User: The target is exosporium protein C from Bacillales, perhaps just one domain of it, and the starting binder is an antibody Fv. Residues are numbered sequentially along each chain.
Target sequence: MAIPFGVGTETTVLTLPVVTTQNLQPVKLDGFVQIQAVIPLGLLSYEYGVNLRIRRNGNLLLTETLRQGNSITLTLSFTQVSSIPISLVDNNSLLGTNTYTVTVEFFARSGAGVTITAQSRAINALTI
Starting heavy and light chains: VH: EVQLVESGGGLIQPGGSLRLSCAASGLTVSKYFMHWVRQAPGKGLEWVSVLYFSGKAHYADSVKGRFTISRNNSKNTLYLQMNSLRAEDTAIYYCARSQGEGFDSWGQGTLVTVSS VL: DIQMTQSPSSVSASVGDRVTITCRASQGIGKELAWYQQKPGKAPQLLIYAASNLQSGVPPRFSGSGSGTDFTLTITSLQPEDFASYYCQQYLFLSSITFGGGTKVEIK

Modelled complex:
Amino acid sequence: MAIPFGVGTETTVLTLPVVTTQNLQPVKLDGFVQIQAVIPLGLLSYEYGVNLRIRRNGNLLLTETLRQGNSITLTLSFTQVSSIPISLVDNNSLLGTNTYTVTVEFFARSGAGVTITAQSRAINALTI
Amino acid sequence: EVQLVESGGGLIQPGGSLRLSCAASGLTVSKYFMHWVRQAPGKGLEWVSVLYFSGKAHYADSVKGRFTISRNNSKNTLYLQMNSLRAEDTAIYYCARSQGEGFDSWGQGTLVTVSS
Amino acid sequence: DIQMTQSPSSVSASVGDRVTITCRASQGIGKELAWYQQKPGKAPQLLIYAASNLQSGVPPRFSGSGSGTDFTLTITSLQPEDFASYYCQQYLFLSSITFGGGTKVEIK
Repeated sequence: MAIPFGVGTETTVLTLPVVTTQNLQPVKLDGFVQIQAVIPLGLLSYEYGVNLRIRRNGNLLLTETLRQGNSITLTLSFTQVSSIPISLVDNNSLLGTNTYTVTVEFFARSGAGVTITAQSRAINALTI
Repeated sequence: EVQLVESGGGLIQPGGSLRLSCAASGLTVSKYFMHWVRQAPGKGLEWVSVLYFSGKAHYADSVKGRFTISRNNSKNTLYLQMNSLRAEDTAIYYCARSQGEGFDSWGQGTLVTVSS
Repeated sequence: DIQMTQSPSSVSASVGDRVTITCRASQGIGKELAWYQQKPGKAPQLLIYAASNLQSGVPPRFSGSGSGTDFTLTITSLQPEDFASYYCQQYLFLSSITFGGGTKVEIK
């Protein structure tokens, strides 16, 4: 799944509806999002930044930031794969359906040739 | 409210040195690509240098070996150390921020005059 | 380095006129091009990034187009506040940024 570059541009990569039977029923979220960065050819240094955000019904619960960079020698395009874990307990769920969303924001890059895709990804929930 | 405020400009003789400062508020300088851009009187814009958020620096060929970009994170301030100044370095010096596209925040500039 | 050739160097125009400014890169830069407006005694302000995207707060009378080597900034109905200098900028890699020579838009 391609993640377009853009400050403030969030791409939804996971959606999980969770039904609770009481207000404030705890919901444990576990999962991951695998981020692939493609770095273009050359003897260039590179840097990029990605935010992963988790929301319940649009309300922000967590932001995780990935910043990566290095100076490398390349003969072909180079890929870098990172797995961003998801582990949190939401104690503020509402009675009924709570929709959890996971978004990715590609907010910084040192060159136009740096691209980001969301690869394997999963999220699950346990109501407590 | 993002603000970038340059200082340290002035009159200096050829061969002299100056250090420019860019104090930032409303942004953290270590989280962005920070640039210096200069403009000679009555002339166009010329890119001078970039500091990456890792601290890696790059320079225009015209200033390599003479200028050094740096920052102090505790003061949230970007610097440009200018050595071996020449008449052609006379310009207004701006600091600017980017995230990998256009420069979306600029300071108001500080004037450097290199003249005997 | 990628040279940016901007034309015209100046244009005299009246309020309500359509103004077109061009910028040519010495090699392909995709859409990695920005346009700036600069008023006398002021810092430049970002108008357009990625060749055609308007920066927040920029009036819709400004538009950008192009890709590869040829780019255009268009002002569809010139207003009094648009009399300024305009610069293009390539940012294919942040390690080697270059600006066009500028275009001064003056009152006729």
All the structures and all the changes in binding here come from computation; none was measured. The first mutant carries one mutation, heavy E101Q. What does E101 do, and what happens?

Expert: Heavy E101 sits in CDR-H3 and packs against the target's F5. Predicted affinity rises with glutamine there, so E101Q is carried forward and the mutant becomes the parent. Q101 still packs on F5, and its neighbor heavy Q99 now also packs on the target's A108. A likely reason is that a neutral amide sits more easily against an aromatic ring than a charged carboxylate does.

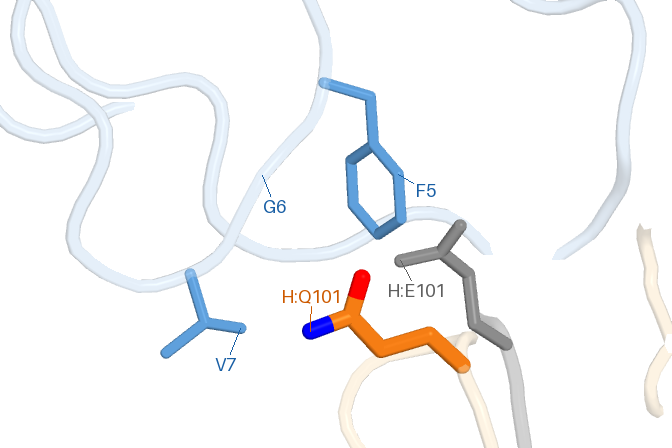
Heavy E101Q beside the target's F5, G6 and V7, with the old side chain in gray, the new one in orange and the target in blue. Only one of the repeated predictions is pictured each time, with dashes for its possible hydrogen bonds; some don't hold up in repeat predictions, and the text doesn't count them.

User: Now three mutations together on that parent: heavy F33Y, heavy S54K and light F93L. What were those residues touching?

Expert: Heavy F33, in CDR-H1, packs on the target's E47, A108, R109 and S110. Heavy S54, in CDR-H2, makes two kinds of hydrogen bond to E47, one through its backbone and one through its side chain. Light F93, in CDR-L3, packs on L43.

The mutant underperforms its parent in silico, so none of the three is kept. Y33 gains hydrogen bonds to E47's backbone and to S110 but no longer packs on A108. K54 keeps the backbone bond and packs on E47 and G69, without the serine's side-chain bond. L93 makes only marginal contact with L43, S110 and G111. The lost packing and the lost serine bond may outweigh what Y33 gains, but the three mutations can't be separated.

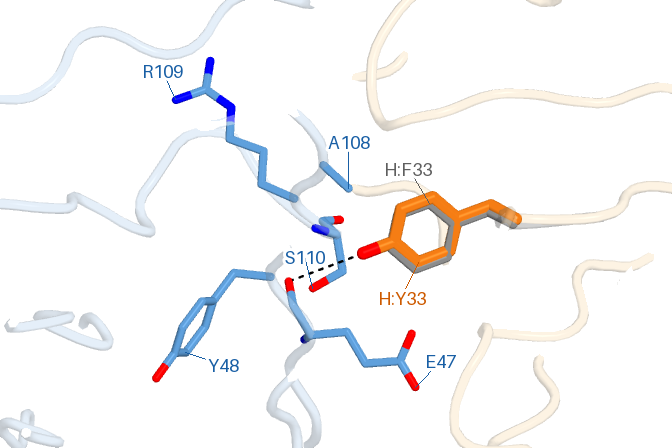
Heavy F33Y with the target's E47, Y48, A108, R109 and S110.

User: Take position 54 alone, then: heavy S54D on the same parent. Aspartate can hydrogen-bond too, so does it replace serine?

Expert: The serine it replaces bonds to the target's E47 through both backbone and side chain. With aspartate, computed binding goes down sharply, and the parent stays as it was. The model no longer places residue 54 reliably, so any new contacts can't be read. Charge offers a plausible explanation: aspartate brings a negative group up to E47, which is itself negative, where serine is small and neutral.

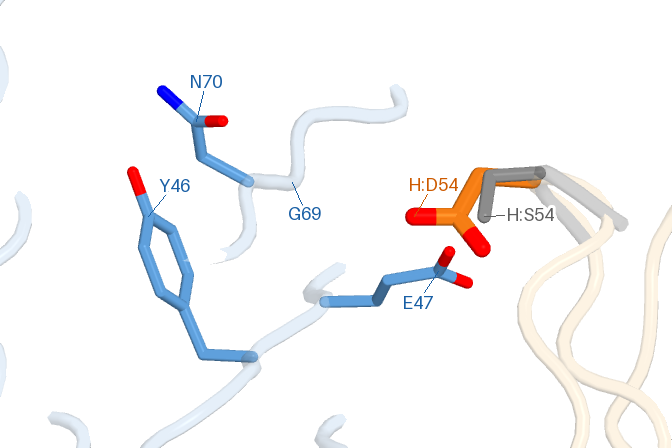
Heavy S54D, laid onto the parent's pose, near the target's Y46, E47, G69 and N70.

User: What about the light chain? Try L92F and L94Y together, both in CDR-L3.

Expert: Both leucines pair with the target backbone to backbone, L92 with A112 and L94 with S110, and L94 also packs on S110. The double mutant is predicted to bind far more weakly, and the parent keeps both leucines. Y94 holds on to everything L94 did. F92 packs on A112 but loses the backbone hydrogen bond, and over on the heavy chain F33 stops packing on A108. The lost backbone bond is a reasonable suspect, though with two mutations made at once neither can be blamed for certain.

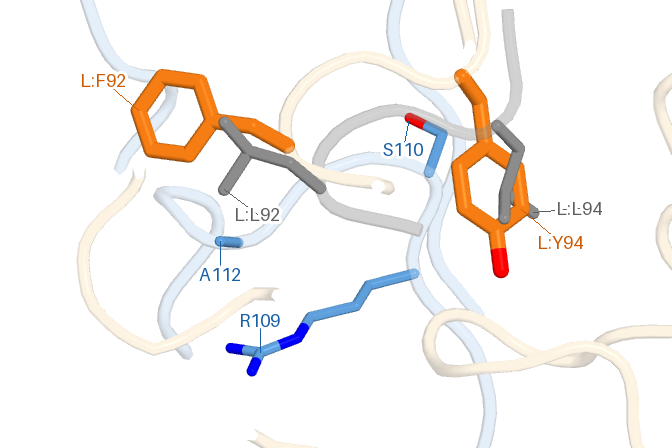
Light L92F and L94Y with the target's R109, S110 and A112.

User: Back to CDR-H2, with heavy Y52R and heavy S54I, plus light F93L again.

Expert: Heavy Y52 packs on the target's E47 and S110, heavy S54 has its pair of hydrogen bonds to E47, and light F93 packs on L43. In this mutant the modelled interaction gets much weaker, and the parent is unchanged. None of the three new residues settles into a dependable position. One likely contributor is isoleucine, whose side chain can't hydrogen-bond to E47 as the serine's does. The model doesn't show how much each mutation costs.

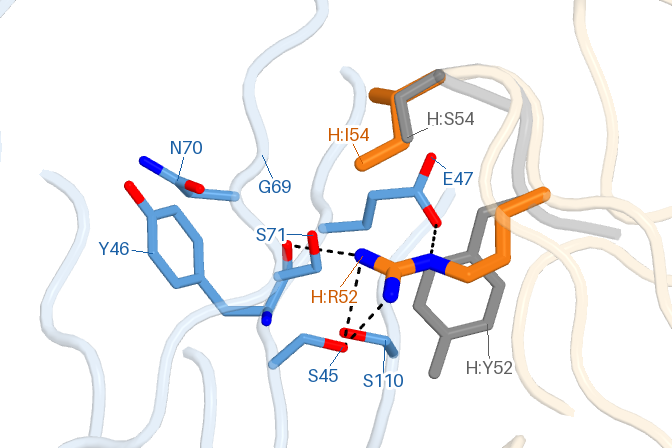
Heavy Y52R and S54I near the target's S45, Y46, E47, G69, N70, S71 and S110.

User: Next, a charge reversal on its own: light E32R.

Expert: Light E32, in CDR-L1, forms a salt bridge with the target's R109 and packs on A112. Reversing its charge makes predicted affinity fall steeply, so E32 stays. The model can't place R32 with any certainty. Since this mutation was made alone, the loss belongs to it, and the chemistry is easy to follow: an attraction between opposite charges has probably become a repulsion between two arginines.

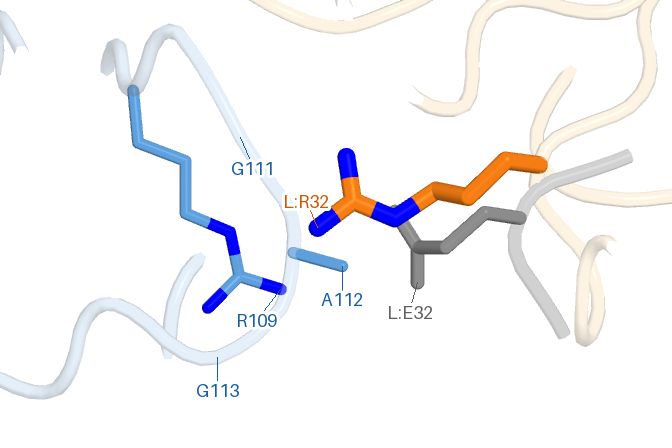
Light E32R facing the target's R109, G111, A112 and G113.

User: Now a triple mutant: heavy H58D, heavy Q99L and light F93D. Q99 looks well connected, so what is at stake?

Expert: Quite a lot. Heavy Q99, in CDR-H3, packs on the target's V7, F107 and A108, its side chain hydrogen-bonds to F107's backbone, and its own backbone pairs with that of R109. Heavy H58, in CDR-H2, hydrogen-bonds to S45, and light F93 packs on L43.

The triple mutant outperforms its parent in silico, so all three mutations are carried forward. L99 gives up the side-chain hydrogen bond but keeps the packing and the backbone pairing. D58 has no lasting contact with the target, D93 only grazes L43, S110 and G111, and heavy Q101 now packs on V7 as well. A greasy side chain among V7, F107 and A108 may explain the gain, but the three mutations arrived together, so L99 can't be given the credit outright.

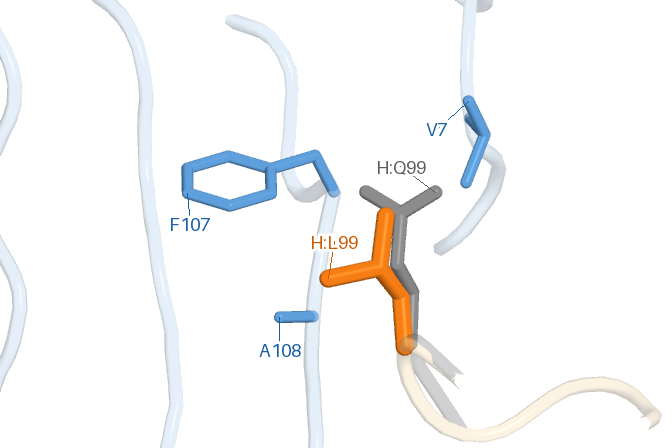
Heavy Q99L among the target's V7, F107 and A108.

User: From that new parent: heavy Y52R, heavy F53Y and heavy G100R.

Expert: Heavy Y52 packs on the target's E47 and S110. Its neighbor F53 hydrogen-bonds to E47 through its backbone and packs on E47, Y48, R67 and A108. G100, in CDR-H3, makes only slight contact with F5 and R109.

Computed binding goes down by a wide margin, and the parent stands. The model loses a trustworthy position for all three new residues. R100 may be part of the trouble, since it adds positive charge close to the target's R109, but the mutant doesn't separate it from the other two.

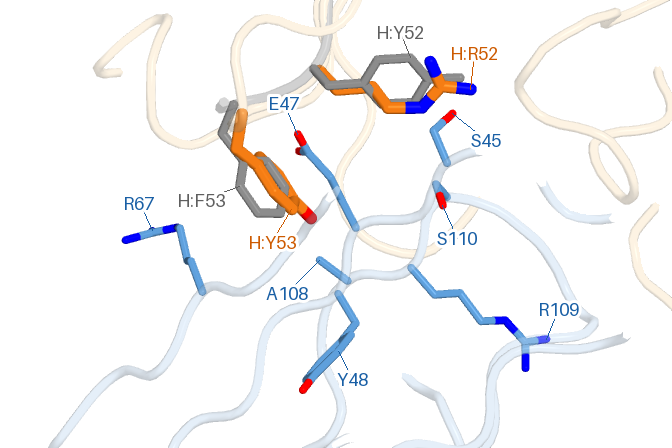
Heavy Y52R and F53Y, laid onto the parent's pose, with the target's S45, E47, Y48, R67, A108, R109 and S110.

User: Try swapping one positive charge for another, heavy K56R, along with light G30K.

Expert: Heavy K56, in CDR-H2, packs on the target's S45 and hydrogen-bonds to it. Light G30, in CDR-L1, has no lasting contact. Together the two mutations strengthen the modelled interaction, and both join the parent. R56 keeps both contacts with S45 and adds a salt bridge with E47, while K30 just brushes A112. There are small losses elsewhere: heavy F53 no longer packs on E47, nor heavy Q101 on V7. The new salt bridge is the most visible candidate for the gain, though no mutant tests R56 without K30.

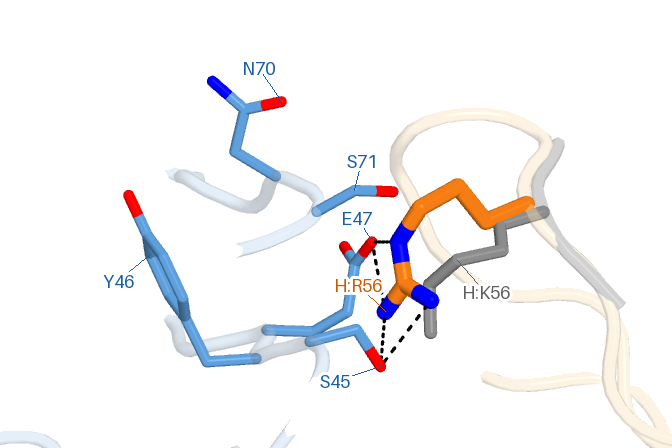
Heavy K56R near the target's S45, Y46, E47, N70 and S71.

User: With R56 and K30 in place, consider heavy F33D, heavy L99I and light D93N.

Expert: Heavy F33 now packs on the target's E47, A108 and R109. L99 packs on V7, F107 and A108 and pairs with R109's backbone. Light D93 makes only faint contact with L43, S110 and G111. This mutant is predicted to bind much worse, and the parent doesn't change. The new residues have no reliable placement. D33 is a reasonable suspect, because it replaces a packed aromatic ring with a negative charge close to E47. What I99 does by itself stays open.

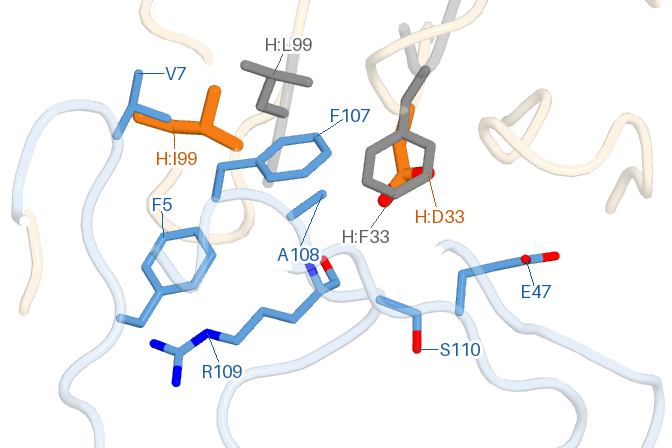
Heavy F33D and L99I with the target's F5, V7, E47, F107, A108, R109 and S110.

User: And heavy F33R, heavy F53Y and heavy R56S?

Expert: F33 packs as just described. F53 bonds to the target's E47 through its backbone and packs on R67 and A108. R56 holds S45 and has the salt bridge with E47. Predicted affinity drops heavily for the mutant, so all three parent residues remain. Again, no confident contacts can be read for the replacements. Serine at 56 is short and neutral, so it can't form a salt bridge with E47, which probably contributes. R33 and Y53 changed at the same time, so the share of each is unknown.

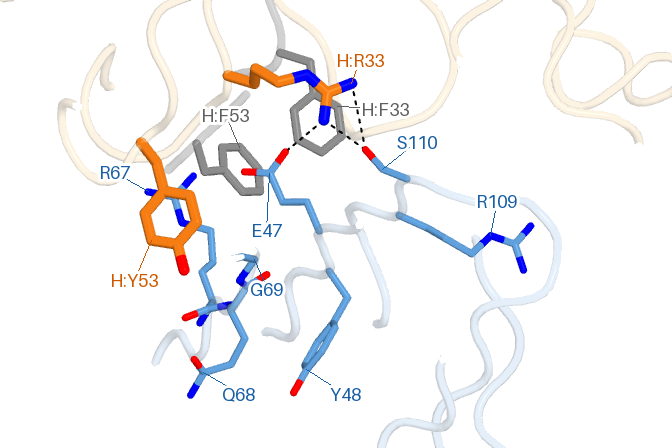
Heavy F33R and F53Y near the target's E47, Y48, R67, Q68, G69, R109 and S110.

User: What if position 53 becomes acidic: heavy F53D, with heavy L99I and light L92V?

Expert: F53 has the contacts I just gave, L99 packs on the target's V7, F107 and A108, and light L92 pairs backbone to backbone with A112. The mutant falls far behind its parent in silico, and nothing is carried forward. The model is unsure where any of the three new side chains goes. D53 swaps an aromatic ring for a negative charge near E47, a likely source of trouble, but it can't be isolated from I99 or V92.

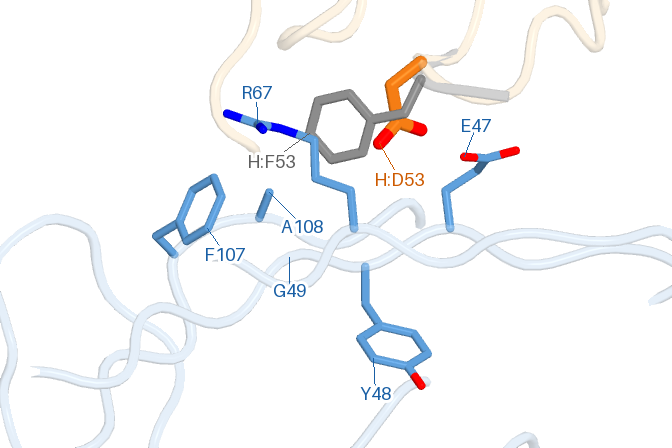
Heavy F53D, laid onto the parent's pose, with the target's E47, Y48, G49, R67, F107 and A108.

User: Position 99 keeps coming up in combinations. What does heavy L99N do alone?

Expert: It replaces a leucine that packs on the target's V7, F107 and A108 and pairs with R109's backbone. Alone, asparagine makes computed binding much worse, so L99 stays. This time the contacts are readable. N99 keeps the backbone pairing and the packing on V7 and A108, and its side chain hydrogen-bonds to F107's backbone, but it no longer packs on F107. Heavy F53 regains packing on E47. The polar side chain's hydrogen bond apparently doesn't make up for the lost greasy contact.

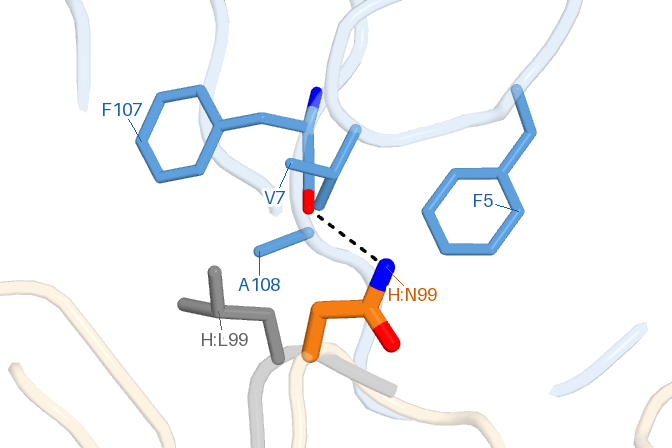
Heavy L99N among the target's F5, V7, F107 and A108.

User: Then three neighbors in CDR-H2 at once: heavy Y52H, heavy F53E and heavy S54D.

Expert: Y52 packs on the target's E47 and S110, F53 packs on R67 and A108 with a backbone bond to E47, and S54 bonds to E47 through backbone and side chain. The modelled interaction becomes far weaker, and the parent keeps its loop. None of the new residues has a position worth trusting. Two added acids near the negative E47 would be expected to repel it, and S54D was already very costly alone in an earlier parent. The effects of H52 and E53 can't be told apart from it.

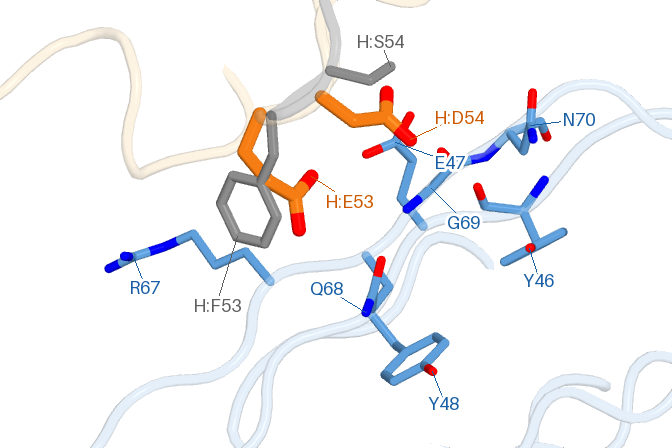
Heavy F53E and S54D, laid onto the parent's pose, near the target's Y46, E47, Y48, R67, Q68, G69 and N70.

User: Heavy L99I once more, now with light E32G.

Expert: L99 fills the patch of V7, F107 and A108 on the target, and light E32 has its salt bridge with R109 and its packing on A112. The pair is predicted to bind far less well, so the parent is unchanged. Neither new residue is placed convincingly. Glycine has no side chain, so the salt bridge with R109 can't form, which is probably a large part of it. I99 may add to the damage, but that remains untested.

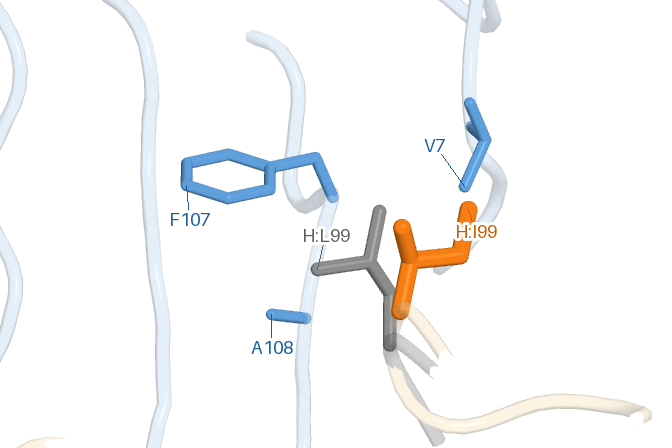
Heavy L99I, laid onto the parent's pose, with the target's V7, F107 and A108.

User: What about a different greasy residue there, heavy L99M by itself?

Expert: The leucine's contacts are the same as before: packing on the target's V7, F107 and A108, and the backbone pairing with R109. The methionine mutant underperforms the parent, though not as drastically as many of the others, and L99 is retained. M99 reproduces every one of those contacts, so the contacts don't explain the drop.

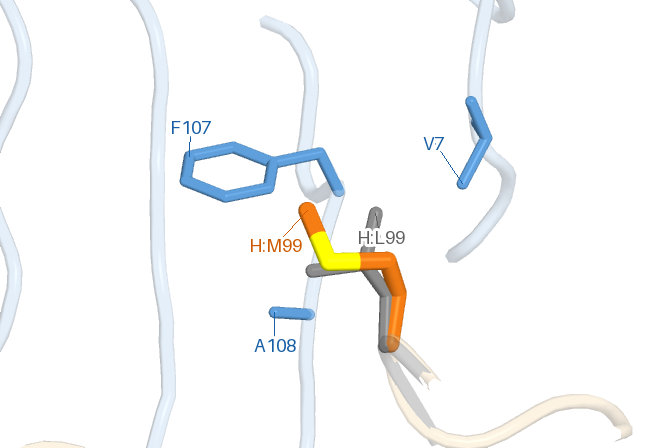
Heavy L99M beside the target's V7, F107 and A108.

User: So which design comes out best, and what separates it from the start?

Expert: The best is the parent that L99M was compared with. It carries heavy E101Q, H58D, Q99L and K56R, and light F93D and G30K. Its predicted affinity is far above that of the starting antibody, and its interface is modelled with confidence.
Final heavy and light chains: VH: EVQLVESGGGLIQPGGSLRLSCAASGLTVSKYFMHWVRQAPGKGLEWVSVLYFSGRADYADSVKGRFTISRNNSKNTLYLQMNSLRAEDTAIYYCARSLGQGFDSWGQGTLVTVSS VL: DIQMTQSPSSVSASVGDRVTITCRASQGIKKELAWYQQKPGKAPQLLIYAASNLQSGVPPRFSGSGSGTDFTLTITSLQPEDFASYYCQQYLDLSSITFGGGTKVEIK

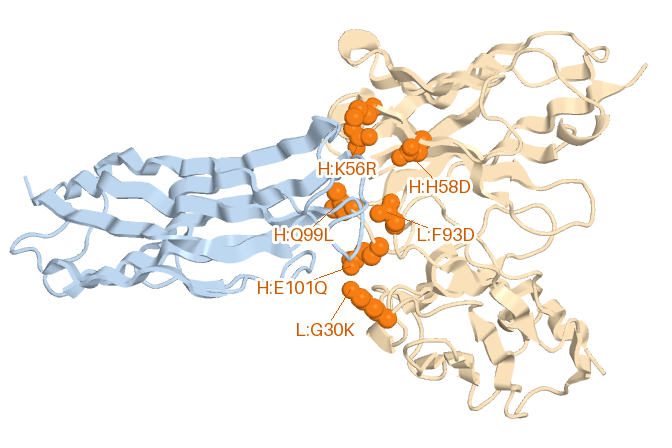
The whole final complex, with the target in pale blue, the binder in pale orange and the side chains that differ from the start as orange spheres.

User: What does this target want from a binder, then?

Expert: The predictions favor matching each part of the surface with its own chemistry. Around the target's V7, F107 and A108, they favor leucine at heavy 99. Asparagine and methionine each do worse there alone, and isoleucine appears only in failed combinations. Next to it, at heavy 101, neutral glutamine is preferred to glutamate against F5.

The target's E47 calls for small, neutral or positive partners. Serine at heavy 54 suits it, while aspartate there is very costly. Arginine at heavy 56 can pair with E47, though its benefit was seen only together with light K30. Keeping acids away from E47 is a sensible rule, firmly supported at 54 and only suggested at 33 and 53.

The target's R109 wants a negative partner, and light E32 provides it. Arginine there is strongly disfavored, and glycine fails in company with I99.

The aromatic residues at heavy 33, 52 and 53 are best left alone, since every mutant that changed them did worse, but always with other mutations present. The same caution covers light L92, whose backbone pairs with A112. Light L94 was changed only once, alongside L92, so its own importance is unsettled. Heavy 58 and light 93 seem more tolerant: both accept aspartate in a mutant predicted to improve, with little or no contact afterwards.